# Fitting a minibinder to ribose-phosphate pyrophosphokinase

How can a small helical protein grip a surface where acidic, basic and nonpolar side chains lie close together? Covering nonpolar groups is usually favorable, but taking water away from a charge has a cost unless a partner replaces it. This site on ribose-phosphate pyrophosphokinase from Pseudomonadota poses that problem across strands, loops and helices.

Target sequence: MARNTGGREESFHTGVCGFPESADAARRLAAALGIPCHIAELHRFPDGESLVRLPEPVERAIVYRSLDRPNDKLVELTLAASVLRRQGATDLCLVAPYMAYMRQDAIFRPGEPVSQTVVGDWLGRCFDRFVCVEPHLHRTHRLDEVFVGRPSVALSGAAPIADHLRAAGVTPDTVIVGPDEESAPLVEAVAGPLGLTGIVGRKERRGDRDVTVALPPDAPIHGRPVVIVDDVISSGETIFSCARAARILGADELRVYGVHALFGEAVAGRFAAEGLEPPLSCDGVPHPTNALSLSGLIADAIRSLSAV

Starting binder: SDEEFAKELADVLKRYLNGEKTPELKERYEELVQEDNDRYIETGYKFTPEQTAELQAILEESPPTKERKAKEKQ

A model of the two together, with the target as the first chain:
């Protein structure tokens, strides 16, 4: 019994607010930070409206949610932010390991929005700071162009991949392969610390159909293990084409790492059909292939962001 | 045919690895990789054991260039 037995305990500390579908990762982040984790209660009414409940007030909230399948989640985050502020929170950090709408970074046809900007502005009205892992930043080069006026960090998924490869005893003749030029930074960041060769392929589109990956014909992969890395695995077609191209050039064995795994059971079944073991993925998007934790990486980023 | 395709791919790869490293030959190689993907998607085509062995023999005889390894040593 404290002085506050007739009311709520006032919170003056930091806490992680997670959501049911990503609760395990939220708890791992909280453990890495040495702070409490609370999981929001969610209810969806028959008409599709969401309701959220956050029973534990905090002064500084680290709101953790992967934004795969984002549309209901965006509304639910908006509602959660309102509750946290009403309860007295003065600082809300959104940790969205996978950030939605980042590929919609231009008007591609007249009448379309720049969805990245619209969603960035929306979230920027709700939250004070942002942490993301491998966000799509090609036309938009910096995360602070998306969350204007808000401190933000875009993290690389390379270190968790490199750490896992090192712990698994990766051989010195292993080659790290990315499917295209856009993957070059990820390839370099994985291969460099391990002292390994890294190469990237070239993606080609023929008409309206598939994407094909070609590797340099003189790539040094014959008789060597190959590890394909990519930031997002969605349809899997890029990975499958890359694997076929590596086999033309005599790759000895193939493994696949993806930072974010967005694929379902149909694509999962195709890995075996393509002669591949299931990929290994980071835990930003909850997925059966998760094998790499982002919690340490994210915790370090939060500590640095808070010190500013 | 599948046989003609596989023979051309092997020929182009062999010429490239033996020193004919022109942009035109590299582009042809990339077109043949595209055609391999198309044949696989359309018919399930895979190289026969004989075709695979031919490609492996070419790769063993024509190792990768030293230029890529030299960049990594720096």
């Amino acid at each position: 019994m404290a002085r506050n037995t007739g009311g709520r305990e006032e919170s003056f500390h930091t806490g992680v607010c997670g959501f049911p579908e990503s609760a395990d990762a939220a708890r791992r982040l909280a453990a890495a930070l040495g702070i409490p984790c609370h999981i929001a209660e969610l209810h969806r009414f028959p008409d599709g409206e969401s309701l959220v409940r956050l029973p534990e007030p905090v002064e500084r909230a680290i709101v953790y949610r992967s934004l795969d399948r984002p549309n209901d989640k965006l509304v639910e985050l908006t509602l959660a932010a309102s509750v946290l502020r009403r309860q007295g929170a003065t600082d809300l950090c959104l940790v969205a390991p996978y950030m939605a709408y980042m590929r919609q970074d231009a008007i591609f046809r007249p009448g379309e929005p720049v969805s990245q900007t619209v969603v960035g502005d929306w979230l920027g009205r709700c939250f004070d700071r942002f942490v993301c892992v491998e966000p799509h930043l090609h036309r938009t080069h910096r995360l602070d162009e998306v969350f204007v006026g808000r401190p933000s960090v875009a993290l690389s998924g390379a270190a968790p991949i490199a750490d896992h490869l090192r712990a698994a005893g990766v051989t010195p003749d292993t080659v790290i392969v990315g499917p295209d030029e856009e993957s070059a930074p990820l390839v370099e960041a994985v291969a460099g610390p391990l002292g390994l060769t890294g190469i990237v392929g070239r993606k080609e589109r023929r008409g309206d159909r598939d994407v094909t990956v070609a590797l340099p014909p003189d790539a040094p992969i014959h008789g060597r293990p190959v590890v394909i890395v990519d930031d997002v695995i969605s349809s899997g077609e890029t990975i499958f084409s890359c694997a076929r191209a590596a086999r033309i050039l005599g790759a000895d064995e193939l493994r696949v790492y993806g930072v974010h795994a967005l694929f379902g059971e149909a694509v999962a079944g195709r890995f075996a059909a393509e002669g591949l073991e299931p990929p290994l993925s980071c835990d930003g998007v909850p997925h059966p292939t998760n094998a790499l934790s982002l919690s340490g990486l994210i915790a370090d980023a939060i500590r640095s962001l808070s010190a500013v | 045919s599948d046989e003609e395709f596989a023979k051309e791919l092997a020929d182009v790869l062999k010429r490239y690895l033996n020193g004919e490293k022109t942009p035109e030959l590299k582009e042809r190689y990339e077109e043949l990789v595209q055609e391999d993907n198309d044949r696989y998607i359309e018919t399930g085509y895979k190289f026969t054991p004989e075709q695979t062995a031919e490609l492996q023999a070419i790769l063993e005889e024509s190792p990768p260039t030293k230029e890529r390894k030299a960049k990594e040593k720096q």

All structures, and all judgments of whether binding rises, falls or holds, are computed rather than measured. Each step mutates the best design so far.

## 1. L13F and L55W

Problem: In the binder's first helix, L13 rests against target P217 and L249. In its third, L55 grazes target I248. Would it bind better or worse after L13F and L55W?

Solution: Far worse, by prediction, and neither mutation is kept. No reliable binding arrangement emerges. The aromatic rings may be too bulky, though their effects cannot be separated.

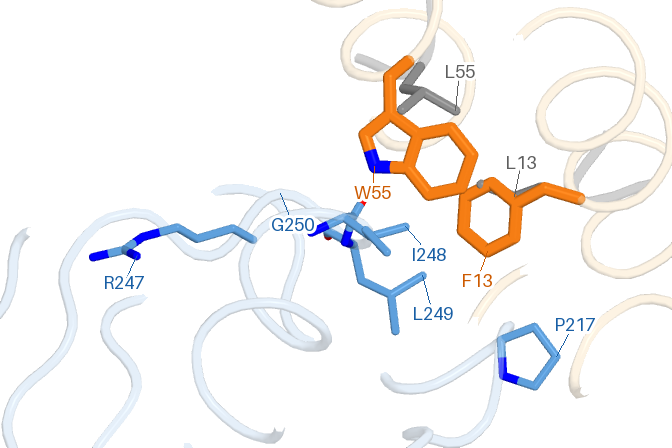
L13F and L55W are overlaid on the earlier pose near target P217, I248 and L249, with old side chains gray, new ones orange and target residues blue. Each close-up shows one of several predicted models, with close polar atoms joined by dashes; the text goes by what most predictions agree on, which may be fewer bonds.

## 2. Y16M and E72D

Problem: Binder Y16, in helix 1, lies against target loop residues P217 and D218. E72, in helix 4, has no lasting target contact. How do Y16M and E72D look for binding?

Solution: Poor; predicted binding deteriorates sharply, so both are dropped. M16 keeps P217 but loses D218. Binder K26 and E30 lose packing contacts, and Y40 loses its hydrogen bond to target E274. Removing the ring is the likelier cause, although it is not tested alone.

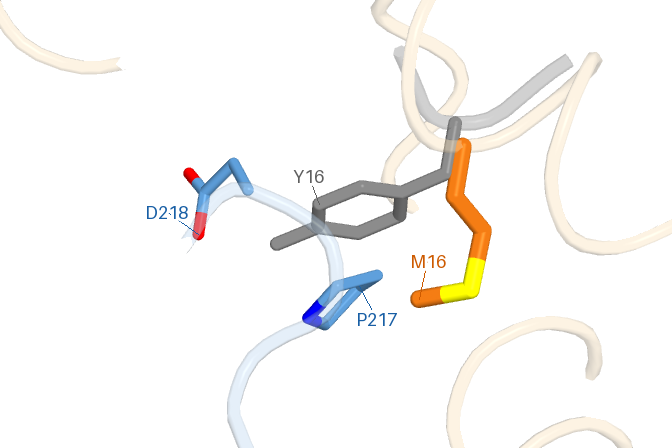
Y16M is shown beside target P217 and D218.

## 3. L13I and R68K

Problem: Binder L13 touches target P217 and L249, while R68, in helix 4, has no consistent target partner. Does the variant with L13I and R68K lose or gain affinity?

Solution: It is predicted to lose a great deal and is discarded. The binder cannot be placed with confidence. Isoleucine branches nearer the backbone than leucine and may fit poorly, but R68K could also contribute.

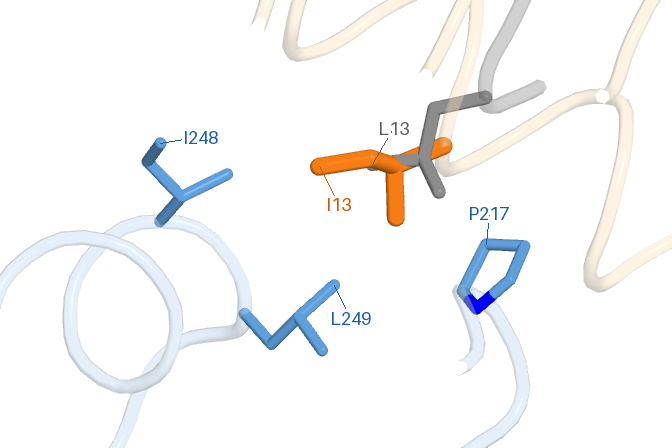
L13I is shown with target P217, I248 and L249.

## 4. Q34N

Problem: Binder Q34, in helix 2, contacts target strand residues R206 and T212, hydrogen bonding to the latter. Would Q34N disrupt binding?

Solution: No, modelled binding looks undisturbed, though without a gain Q34 stays. N34 hydrogen bonds to target E204 and T212, and binder V33 reaches target I248, while binder N37 loses its bond to T212. These exchanges plausibly cancel.

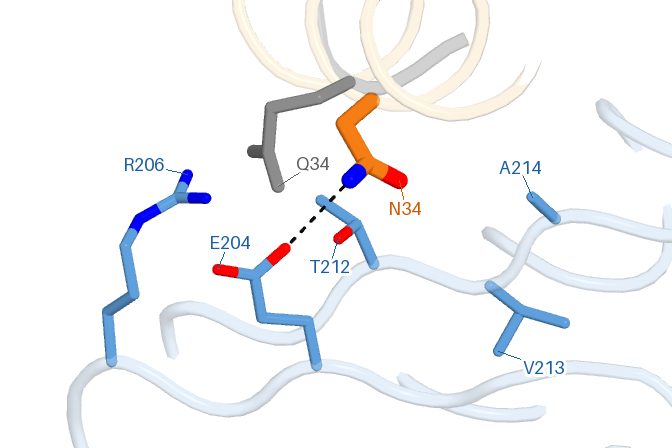
Q34N is shown with target E204, R206 and T212.

## 5. Q56L and L59H

Problem: In binder helix 3, Q56 brushes target H222 and G250, and L59 sits against H222 and L249. Would binding be better or worse after Q56L and L59H?

Solution: Much worse, the prediction suggests, and neither is retained. L56 meets G250, and H59 adds a hydrogen bond to the L249 backbone, but the binder shifts and its E30 and E60 lose packing contacts. A polar ring may suit L249 poorly, or the lost amide may matter.

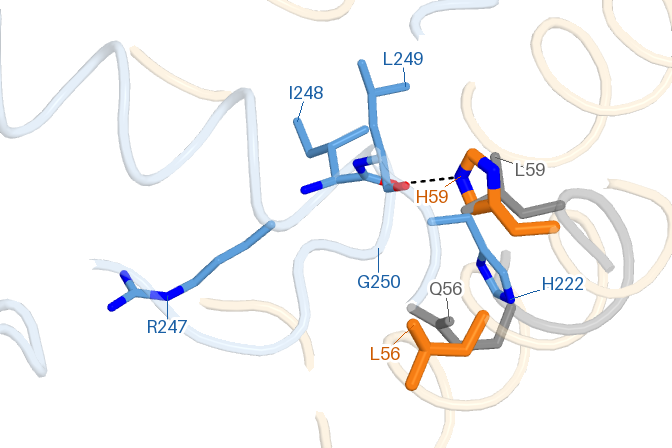
Q56L and L59H are shown near target H222, L249 and G250.

## 6. D38N and E42R

Problem: In binder helix 2, D38 forms a salt bridge with target R206, while E42 makes no persistent target contact. How do D38N and E42R look?

Solution: Unremarkable, with predicted binding about unchanged, so neither is adopted. N38 only grazes target D210, R42 finds no partner, and binder Q34 loses its hydrogen bond to target T212. The salt bridge seems dispensable, perhaps because water competes for both charges.

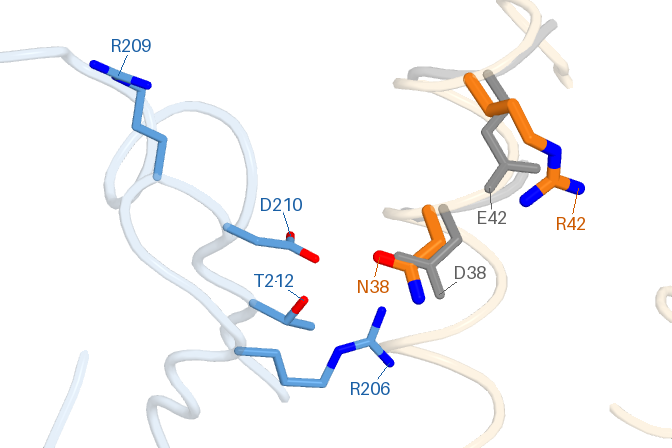
D38N and E42R are shown with target R206, D210 and T212.

## 7. L17W

Problem: Binder L17, in helix 1, leans on target D218. Does L17W lose or gain affinity relative to the best design so far?

Solution: Computed affinity falls steeply, so L17 stays. W17 still touches D218 and hydrogen bonds to the target's P217 backbone. However, binder L13 loses P217 and binder E30 loses target A214. The large ring probably disturbs more packing than its hydrogen bond repays.

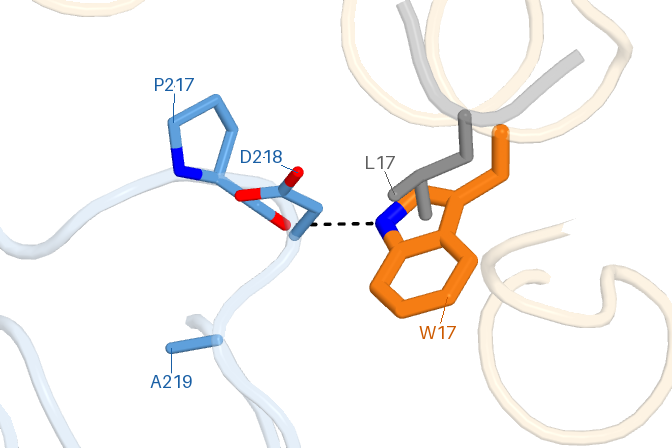
L17W is shown beside target P217 and D218.

## 8. L9F and Y16K

Problem: In binder helix 1, L9 contacts target I248, and Y16 covers target P217 and D218. Would L9F and Y16K disrupt binding?

Solution: Yes, severe disruption is predicted, and both are dropped. No dependable complex emerges. Lysine could in principle pair with D218, but, like methionine, it lacks a flat face for proline. Crowding by F9 is another possibility.

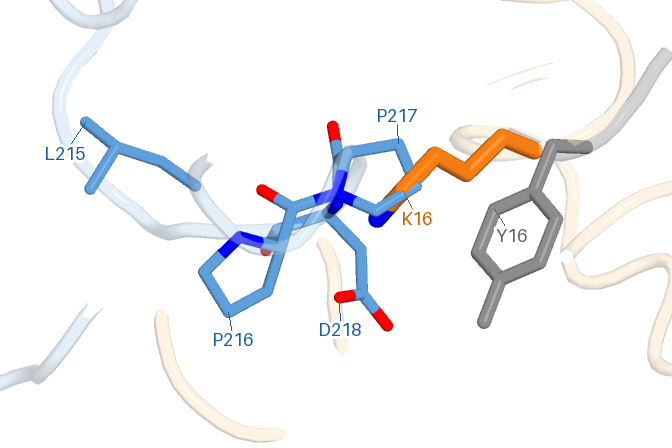
Y16K is overlaid on the earlier pose near target P217 and D218.

## 9. I41F and L59F

Problem: Binder I41, in helix 2, just reaches target D210, and binder L59 contacts target H222 and L249. Would binding be better or worse after I41F and L59F?

Solution: Worse, as modelled, so neither is kept. F41 has no stable target contact. F59 keeps both partners, but binder L13, E30 and E60 lose packing contacts, despite new hydrogen bonds to the target backbone elsewhere. The larger ring at 59 may displace its neighbors.

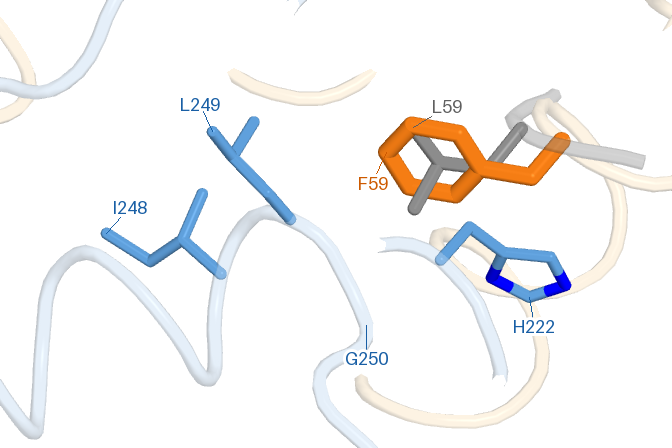
L59F is shown with target H222 and L249.

## 10. I41N

Problem: Binder I41 lies at the interface's edge, skimming target D210. How does I41N look for binding?

Solution: Promising: predicted binding improves, and I41N joins the best design so far. N41 makes only glancing contact with target R244, which hardly explains the gain. A small polar amide may suit these charged surroundings better than a hydrocarbon does.

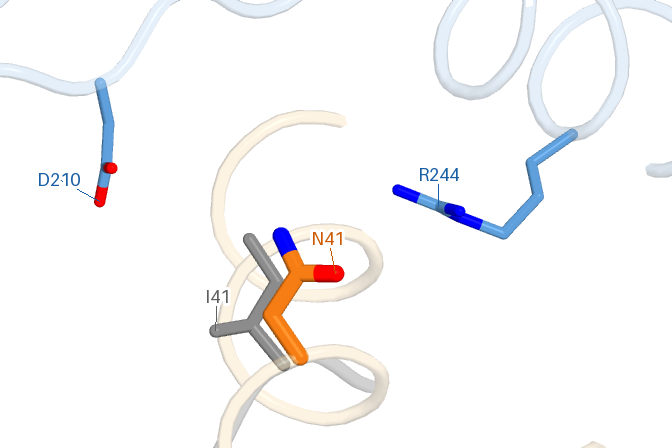
I41N is shown with target D210 and R244.

## 11. E60Y

Problem: Binder E60, in helix 3, rests against target H222. Does the E60Y variant lose or gain affinity?

Solution: A large loss is expected, so E60 remains. There is no trustworthy pose from which to read new contacts. Tyrosine may be too large, or the histidine may favor a carboxylate neighbor.

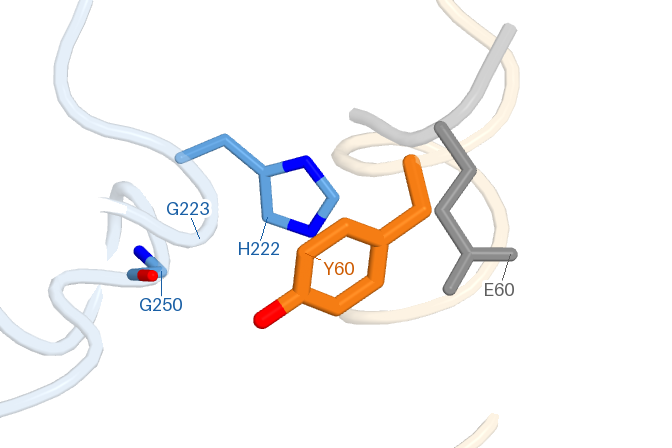
E60Y is overlaid on the earlier pose near target H222.

## 12. Q56N and P64D

Problem: In the best design so far, binder Q56 hydrogen bonds to target H222, while P64, in helix 4, has no regular target contact. Would Q56N and P64D disrupt binding?

Solution: No, they enhance predicted binding, and both are carried forward. N56 lies against H222, and binder E60 now hydrogen bonds to it. Binder R68 bonds to the H222 backbone and touches target R224. Replacing proline may help helix 4 settle, despite putting D64 near the like-charged target D218, but neither mutation can claim the credit alone.

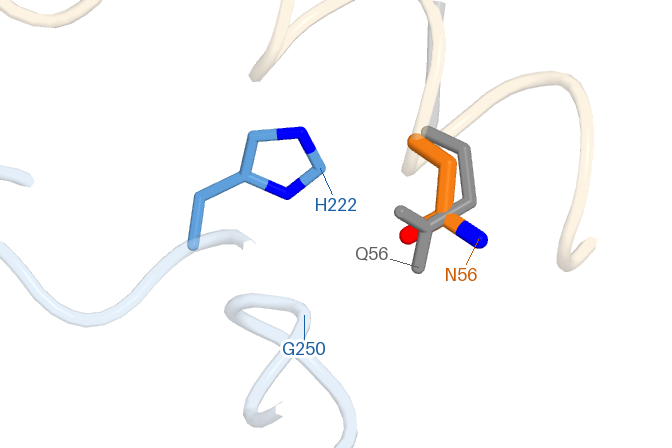
Q56N is shown with target H222 and G250.

## 13. D38Q

Problem: Binder D38 pairs with target R206 but also lies near the negative target D210. Would binding be better or worse after D38Q?

Solution: Neither; it is predicted to be similar, and D38 stays. Q38 only brushes those residues, and binder Q34 loses its hydrogen bond to target T212. Removing the charge may give up attraction and repulsion in similar measure.

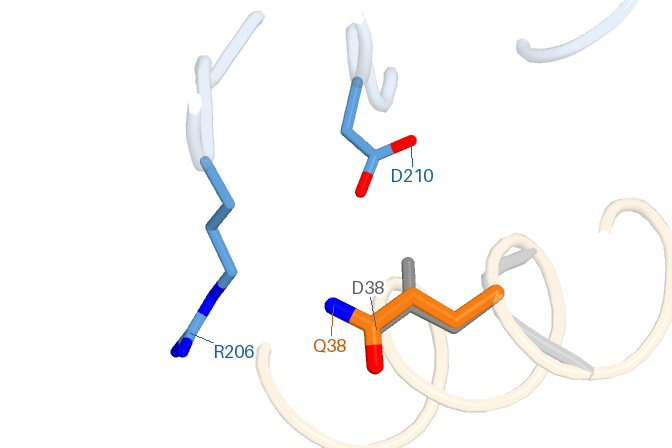
D38Q is shown beside target R206 and D210.

## 14. E60Y and R68K

Problem: Binder E60 hydrogen bonds to target H222. Binder R68 bonds to that residue's backbone and lies against the similarly charged target R224. How do E60Y and R68K look?

Solution: Poor; computed binding deteriorates greatly, and both are rejected. No convincing placement emerges. E60Y is already damaging alone in step 11 and could suffice here, leaving lysine's effect unresolved.

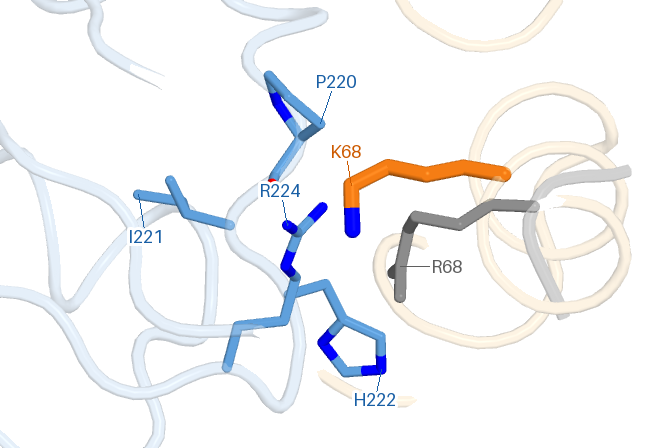
R68K is overlaid on the earlier pose near target H222 and R224.

## What the predictions favor

The best design overall carries I41N, Q56N and P64D, and is predicted to bind better than the start.

Final binder: SDEEFAKELADVLKRYLNGEKTPELKERYEELVQEDNDRYNETGYKFTPEQTAELNAILEESPDTKERKAKEKQ

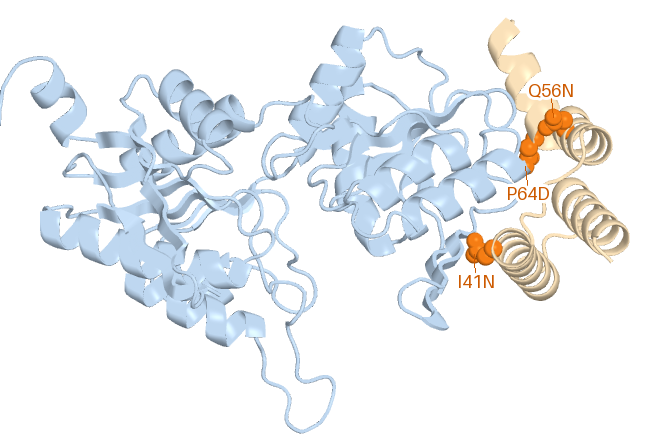
The final complex shows the target in pale blue and the binder in pale orange, with I41N, Q56N and P64D as orange spheres.

The predictions favor closely fitted packing over target P217, D218, I248 and L249, supplied by binder leucines 9, 13, 17 and 59 and the ring of Y16. Of these, only L17 is tested alone. Along helix 2, binder E30 pairs with target R202 and touches A214, a contact lost in several variants with weaker predicted binding.

Polar side chains are favored around this patch: asparagine at binder position 41, and N56, E60 and R68 around target H222, with D64 accompanying them. Binder position 34 tolerates a shorter amide, and 38 a neutral one.

The models argue against enlarging the interface leucines into aromatic rings, removing the ring at 16, or placing tyrosine at 60. An added hydrogen bond is not expected to rescue a mutation that disturbs the surrounding packing.